The target is a bacterial DUF488 domain-containing protein.

Target sequence: MEVVIKRIYSNADAGDGARVLIDRLWPRGVRKEAAEIDLWLKSAAPSPELRTRWHADPAGHEPEHFAAFAAAYREELSQGEARDAVDQLVQLARNSKRLTLLYASRNETTNHAMVLRDAVLQRAAESGAELFSENLA

Starting nanobody, numbered sequentially along the chain: EVQLQASGGGLVQPGGSLRLSCAASGITDIIMRMSWYRQAPGKQREVVATISDFGRTNYQDSVEGRFTISRDMAKNTVYLQMNSLKPEDTAVYFCNALTVGRDVDEYWGQGTQVTVSS

Predicted starting complex, target first:
């Protein structure tokens, strides 16, 4: 399975596989009937509180500030609806040749989609290991 | 319980048209994608057309331009308008739903026969 990130404003490609929007708010300037997405999974996005805190930080994209955001976001992804969303994304990635996580942020190198992609990949590896251990008992 | 009820098949002459419908009931999860598949005698089941929750469509090359998939969101019903039918389109047609809930699940309807014969 492949899990990649891509801005929603970039052209859709036939090789994108399952195209899932993982922002909480609908992206500005994208008409819903023209959106090239398969699913809008809002529960995977950072909480409104975390998003507000990060956007209020004018230095949010600096390495230490982004690392703090990423740690908080990973904690959200470990529980509740966000945890369920990661599990759903793992299953979609296994069902498809490629899962493309779509986001609107202009910063392509420091964004929540990077954190989510890594969480999905890590959860997929853990789920495989857990299943193997249970089968040996 | 989840049920997919496909209908609209029949016998038509080459060049004719048919409209298949598939009504989904009992689904409480998000329907990410609905699809039509077909299976001719002695062949593998193959995807014909798909439509996503947001209306993104994909078609098998051999039917593109002749078939149109559409969806009535209020009725959880998917349609396949089949125009310019050819003998090669003869098959049992199945509808399929991919859902996203606690798990990602796939559901299949019973087939409806489409026969294109002079």
């Amino acid at each position: 399975m492949e899990v990649v990130i891509k801005r929603i404003y970039s052209n859709a490609d036939a090789g994108d596989g399952a195209r899932v929007l993982i922002d909480r708010l609908w992206p500005r300037g994208v008409r819903k009937e023209a959106a090239e997405i398969d699913l809008w999974l809002k529960s995977a996005a950072p909480s409104p509180e975390l998003r507000t805190r990060w956007h209020a930080d004018p230095a949010g994209h600096e390495p230490e500030h982004f690392a703090a955001f990423a740690a908080a976001y990973r904690e959200e992804l470990s529980q509740g609806e966000a945890r369920d969303a990661v599990d759903q994304l793992v299953q979609l990635a296994r069902n498809s040749k490629r899962l493309t996580l779509l986001y609107a942020s202009r910063n392509e190198t420091t964004n929540h989609a990077m954190v989510l992609r890594d969480a999905v990949l890590q959860r997929a590896a853990e789920s495989g290991a857990e299943l193997f251990s249970e089968n040996l008992a | 319980e989840v049920q997919l009820q496909a209908s609209g098949g029949g016998l038509v002459q080459p060049g004719g048209s048919l409209r298949l419908s598939c009504a989904a009931s009992g689904i409480t999860d998000i329907i990410m994608r609905m699809s039509w598949y077909r299976q001719a005698p002695g062949k593998q089941r193959e995807v014909v057309a798909t439509i996503s929750d947001f209306g993104r469509t994909n078609y098998q090359d051999s039917v593109e331009g002749r078939f149109t998939i559409s969806r009535d969101m209020a009725k959880n019903t998917v349609y396949l308008q089949m125009n310019s039918l050819k003998p090669e389109d003869t098959a049992v047609y199945f509808c399929n739903a991919l859902t996203v809930g606690r798990d990602v699940d796939e559901y299949w309807g019973q087939g409806t026969q489409v026969t294109v014969s002079s």

All structures and effects here were computed, and none has been confirmed by experiment.

## Trial 1: CDR3

G101N/V104M made predicted binding much weaker. In the starting design, the backbone of binder Gly101 hydrogen-bonded to target Gln88, while Val104 made a backbone hydrogen bond to Gln91 and packed against Gln91 and Leu92. The variant could not be placed reliably, so its contacts are unknown. Larger side chains may have crowded CDR3 against this target helix.

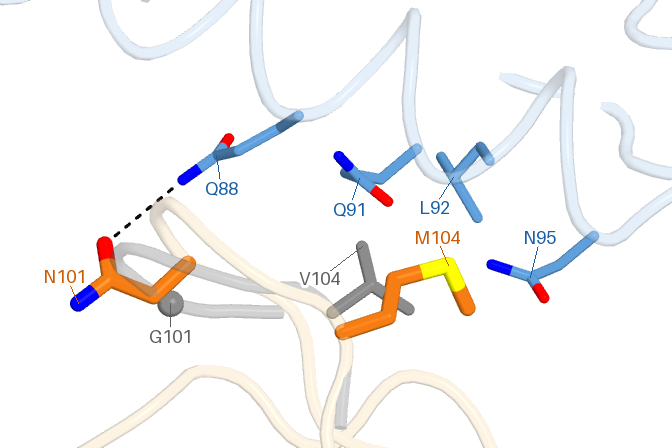
G101N/V104M near target Gln88, Gln91, Leu92 and Asn95, with old side chains gray, new ones orange and target residues blue. Throughout, dashed lines are the polar contacts of just the one model drawn; the discussion ignores those that don't recur across predictions.

## Trial 2: CDR3

With G101S/V104T, predicted affinity decreased, and the pose was uncertain. Threonine resembles valine in shape but would bring a hydroxyl toward the target's hydrophobic Leu92. Serine permits fewer backbone conformations than glycine, which may have hindered the bond to Gln88.

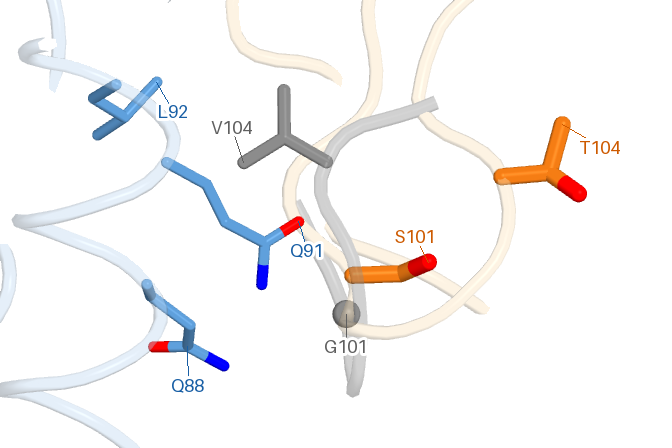
G101S/V104T overlaid on the earlier pose, beside target Gln88, Gln91 and Leu92.

## Trial 3: CDR2 and CDR3

S52A/F54S/L98E was disfavored by the calculation. Binder Ser52 had hydrogen-bonded to the backbone of target Ile37, Phe54 had rested against Trp26, Ile37, Leu39 and Trp40, and Leu98 had only grazed Asn95. No dependable pose emerged, but alanine lacks the hydroxyl for that bond, and serine is probably too small and polar to cover the hydrophobic patch.

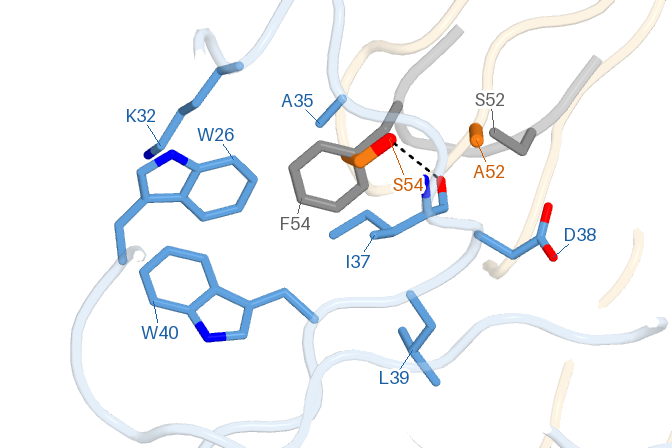
S52A/F54S with target Trp26 and Ile37 through Trp40.

## Trial 4: CDR3

For L98I/G101S/D103Y, predicted binding was reduced, with no trustworthy placement. Binder Leu98 and Asp103 had only brushed target Asn95 and Gln91, respectively. Replacing Gly101, which bonded to Gln88, was the plausible cost, although the other substitutions could have reshaped the loop.

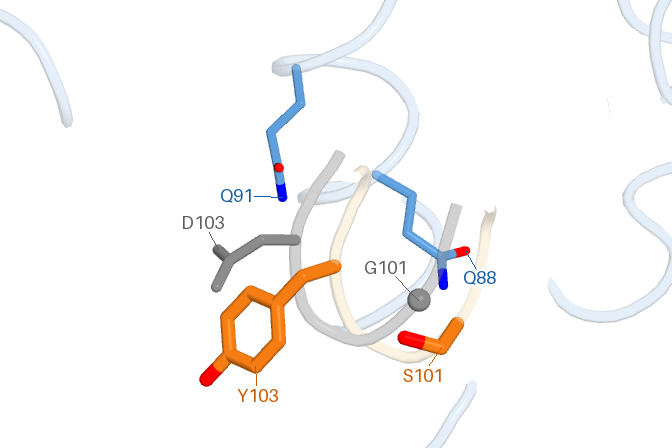
G101S/D103Y beside target Gln88 and Gln91.

## Trial 5: All three CDRs

M32V/S52A/R102K was predicted to be highly damaging and left the complex ill-defined. Binder Met32 had packed against target Asp38, Leu39 and Leu92, linking a loop and a helix, and the shorter valine may not span that gap. Ser52 again lost its hydroxyl. Arg102 had bonded to Gln91 through its backbone, which lysine could in principle also do.

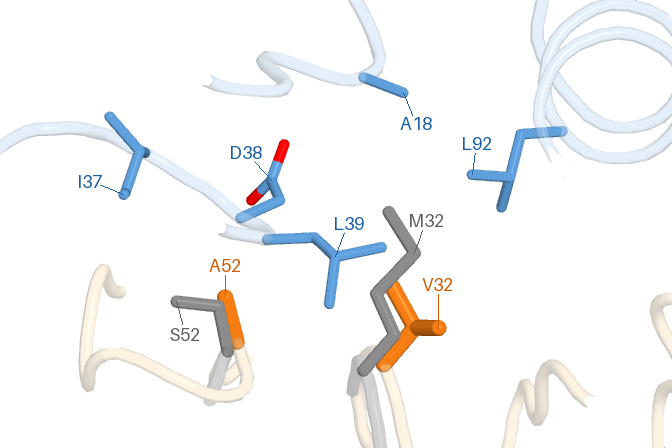
M32V/S52A near target Ile37, Asp38, Leu39 and Leu92.

## Trial 6: CDR2 and CDR3

After R56D/D103Q, predicted affinity fell sharply. Binder Arg56 had formed salt bridges with target Glu36 and Asp38 and a hydrogen bond to the Gly17 backbone, despite lying near the positively charged Arg19. The new pose was unreliable, but aspartate would face two like charges. That seems a likelier cause than changing the peripheral Asp103.

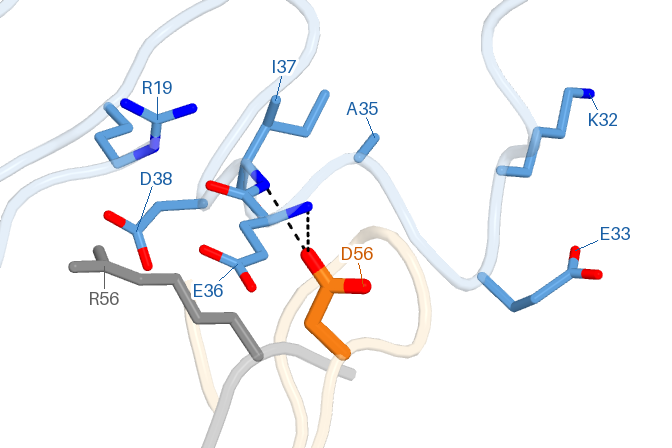
R56D with target Arg19, Glu36, Ile37 and Asp38.

## Trial 7: All three CDRs

R33L/F54Y/L98F was strongly disfavored by the calculation, which settled on no clear pose. Binder Arg33 and Leu98 had made only glancing contact with target Asn95, and tyrosine retains the ring that Phe54 laid on the hydrophobic patch. The old contacts do not explain so large a drop.

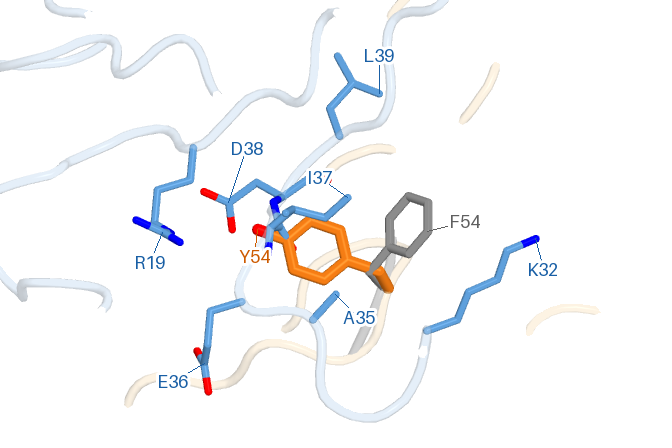
F54Y overlaid on the earlier pose, near target Lys32, Ile37, Asp38 and Leu39.

## Trial 8: All three CDRs

With M32E/F54L/D103G, predicted binding was far weaker and the placement doubtful. Glutamate at binder position 32 would put a negative charge beside target Asp38 and two leucines. Leucine at 54 offers less flat surface to Trp26 and Trp40, and glycine at 103 may loosen CDR3. Any of these could have contributed.

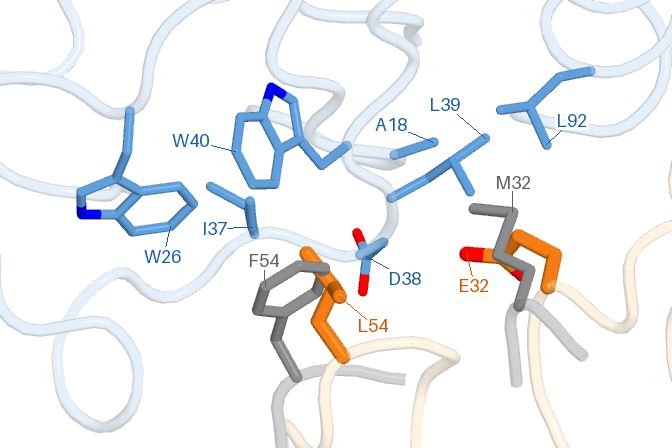
M32E/F54L among target Trp26, Asp38, Leu39, Trp40 and Leu92.

## Trial 9: CDR2

S52A/F54M/R56D greatly reduced predicted binding. It removed the hydroxyl, the aromatic ring and the positive charge with which CDR2 had engaged the target loop from Glu36 to Trp40, and no credible pose resulted. The starting sequence was still the working design.

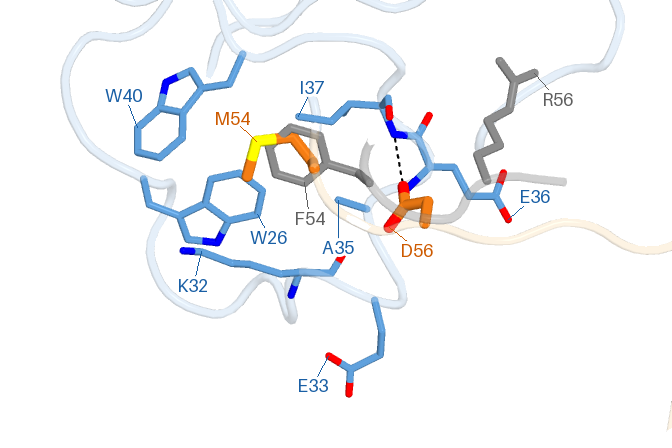
F54M/R56D near target Trp26, Glu36, Ile37 and Trp40.

## Trial 10: CDR2 and CDR3

F54Y/R102K improved predicted binding, and both substitutions entered the working design. Binder Tyr54 kept the packing against target Trp26, Ile37 and Leu39, but not Trp40. Lys102 lacked the former backbone bond to Gln91 and only skimmed Gln88 and Gln91. These contacts do not account for the gain.

Each substitution had appeared before, in trial 7 or trial 5, which suggests that those losses arose from the accompanying changes or the particular combinations.

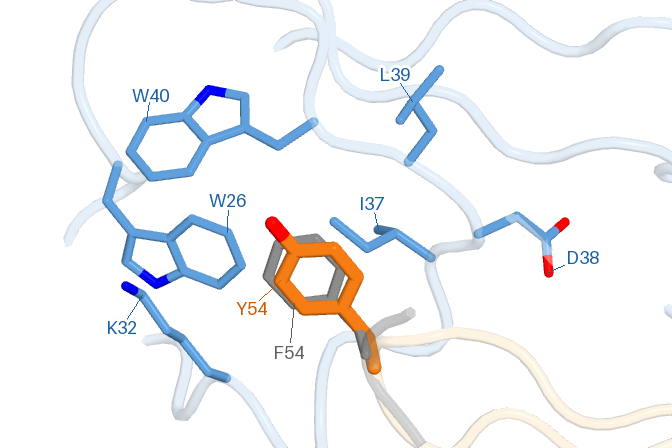
F54Y with target Trp26, Ile37, Leu39 and Trp40.

## Trial 11: All three CDRs

M32I/Y54R/L98M lowered predicted affinity steeply relative to the new working design, and its pose was unresolved. Arginine would bring a charge to target Trp26, Ile37 and Leu39, where the binder's Tyr54 ring had sat. Isoleucine, branched close to the backbone like valine, may not match the reach of Met32. Leu98, by now packed against Asn95, could also have mattered.

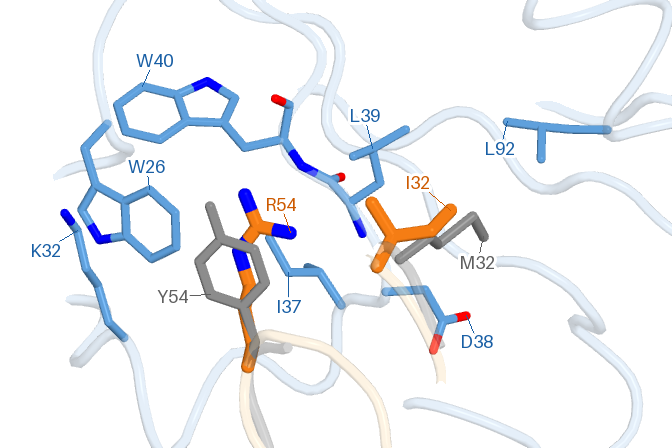
M32I/Y54R overlaid on the earlier pose, near target Trp26, Ile37, Leu39 and Leu92.

## Trial 12: CDR2 and CDR3

The combination S52D/R56H/K102N was predicted to be very damaging, with no secure placement. Binder Ser52 and Arg56 had both contacted target Asp38, the latter through a salt bridge. Aspartate at 52 would probably repel Asp38, while the shorter, mostly neutral histidine would be a poor partner for it. Lys102 had little contact to lose.

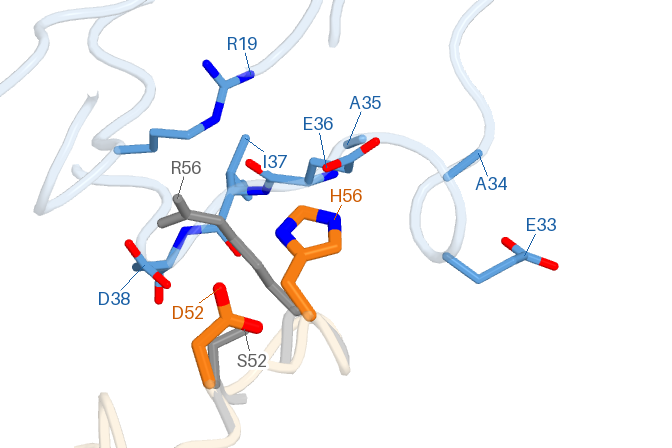
S52D/R56H overlaid on the earlier pose, beside target Arg19, Glu36, Ile37 and Asp38.

## Trial 13: CDR2 and CDR3

Y54D/R56D/V100I weakened predicted binding greatly and gave an ambiguous pose. It put two carboxylates next to an acidic target loop, at the expense of the binder's Tyr54 packing and Arg56 salt bridge. This probably mattered more than the modest enlargement of Val100, which had touched target Leu39 and Gln88.

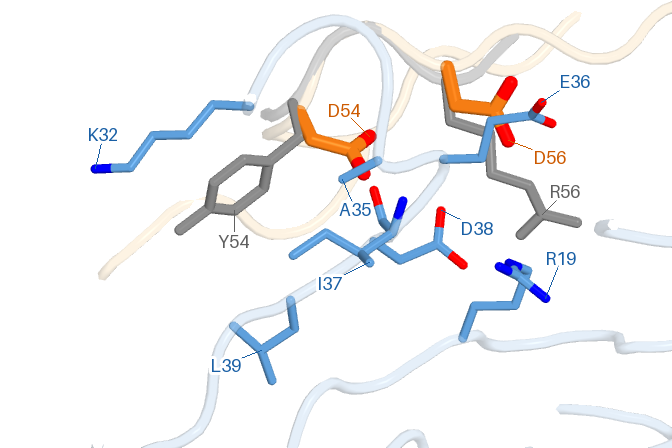
Y54D/R56D overlaid on the earlier pose, near target Glu36 through Leu39.

## Trial 14: All three CDRs

With M32F/Y54F/V104L, predicted affinity increased, and this became the working design, with Lys102 retained. Binder Phe32 touched target Asp38, Leu39 and Leu92 as methionine had, perhaps filling the space better with its ring. The restored Phe54 packed against Trp26, Lys32, Ile37, Asp38 and Trp40, though no longer Leu39.

CDR2's hydrogen bonds converged on target Asp38. Binder Asp53 and Phe54 both formed backbone-to-backbone bonds with it, and Ser52 exchanged the Ile37 backbone for the backbone and side chain of Asp38.

In CDR3, Leu104 packed against target Gln91 and Asn95, giving up valine's contacts with Gln88 and Leu92 and its backbone bond to Gln91. Gly101 lost its bond to Gln88, and Val100 its contact with Leu39. The added CDR2 bonds may have outweighed these losses, but no single substitution can be credited.

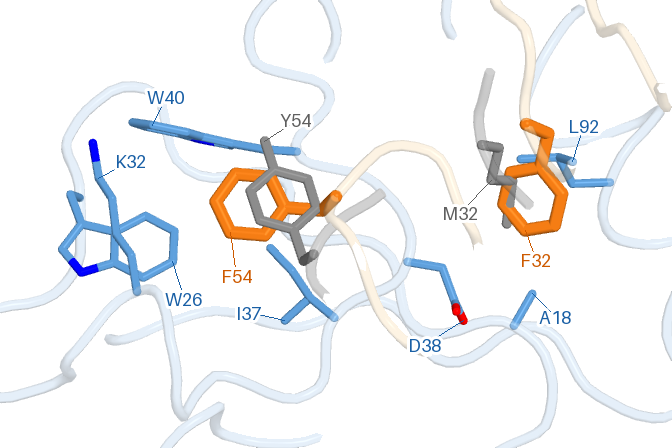
M32F/Y54F among target Trp26, Lys32, Ile37, Asp38, Trp40 and Leu92.

## Trial 15: CDR2 and CDR3

S52D/G101L was heavily disfavored by the calculation and could not be positioned with confidence. Aspartate would set a like charge against target Asp38, where binder Ser52 had been hydrogen-bonding. Gly101 had only lightly touched Gln88 and Gln91, but leucine might crowd that helix or strain the loop.

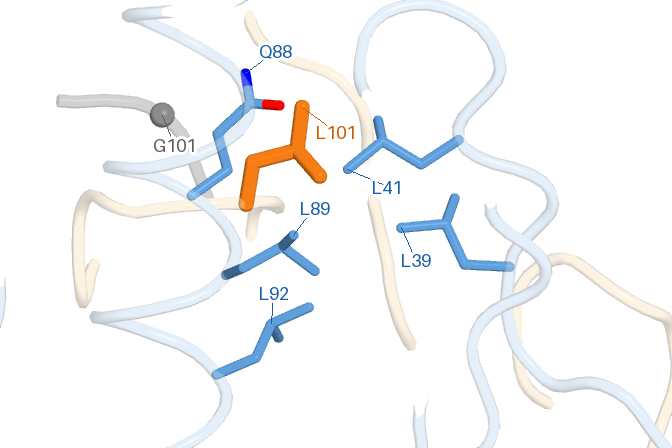
G101L overlaid on the earlier pose, near target Leu39, Leu41, Gln88 and Leu92.

## What the predictions favor

The best design came from trial 14 and differed from the start by M32F/R102K/V104L. Its interface was modelled with confidence, and its predicted binding was far stronger than that of the starting design.

Final sequence: EVQLQASGGGLVQPGGSLRLSCAASGITDIIFRMSWYRQAPGKQREVVATISDFGRTNYQDSVEGRFTISRDMAKNTVYLQMNSLKPEDTAVYFCNALTVGKDLDEYWGQGTQVTVSS

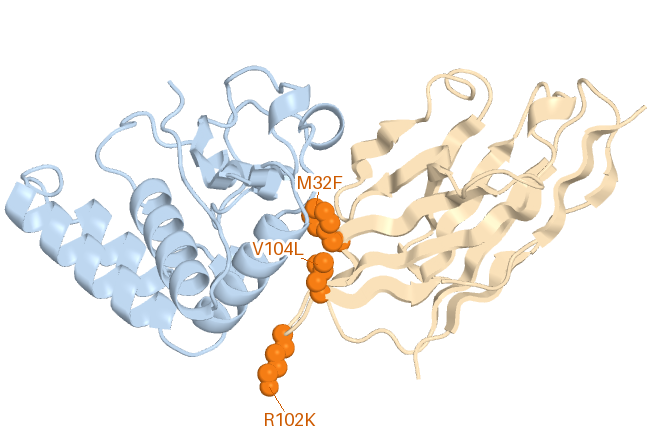
The final complex, with the target pale blue, the binder pale orange and side chains that differ from the start as orange spheres.

Substitutions were always made in groups, so the preferences at individual positions are inferences. The predictions favored a binder whose CDR2 gripped the target loop around Asp38. That meant a small hydrogen-bonding serine at 52, backbone pairing through 53 and 54, and arginine at 56 for the salt bridge. Position 54 suited an aromatic ring, phenylalanine or tyrosine, against target Trp26 and Ile37. Position 32 suited a large hydrophobic side chain, methionine or phenylalanine, reaching target Leu39 and Leu92.

Along the target helix from Gln88 to Asn95, the favored designs had valine at binder position 100, glycine at 101, and valine or leucine at 104. Arginine and lysine both served at 102.

The changes to avoid, all seen only in disfavored variants, were acidic side chains at binder positions 32, 52, 54 or 56, shorter branched ones at 32, non-aromatic ones at 54, and replacements of Ser52, Arg56 or Gly101.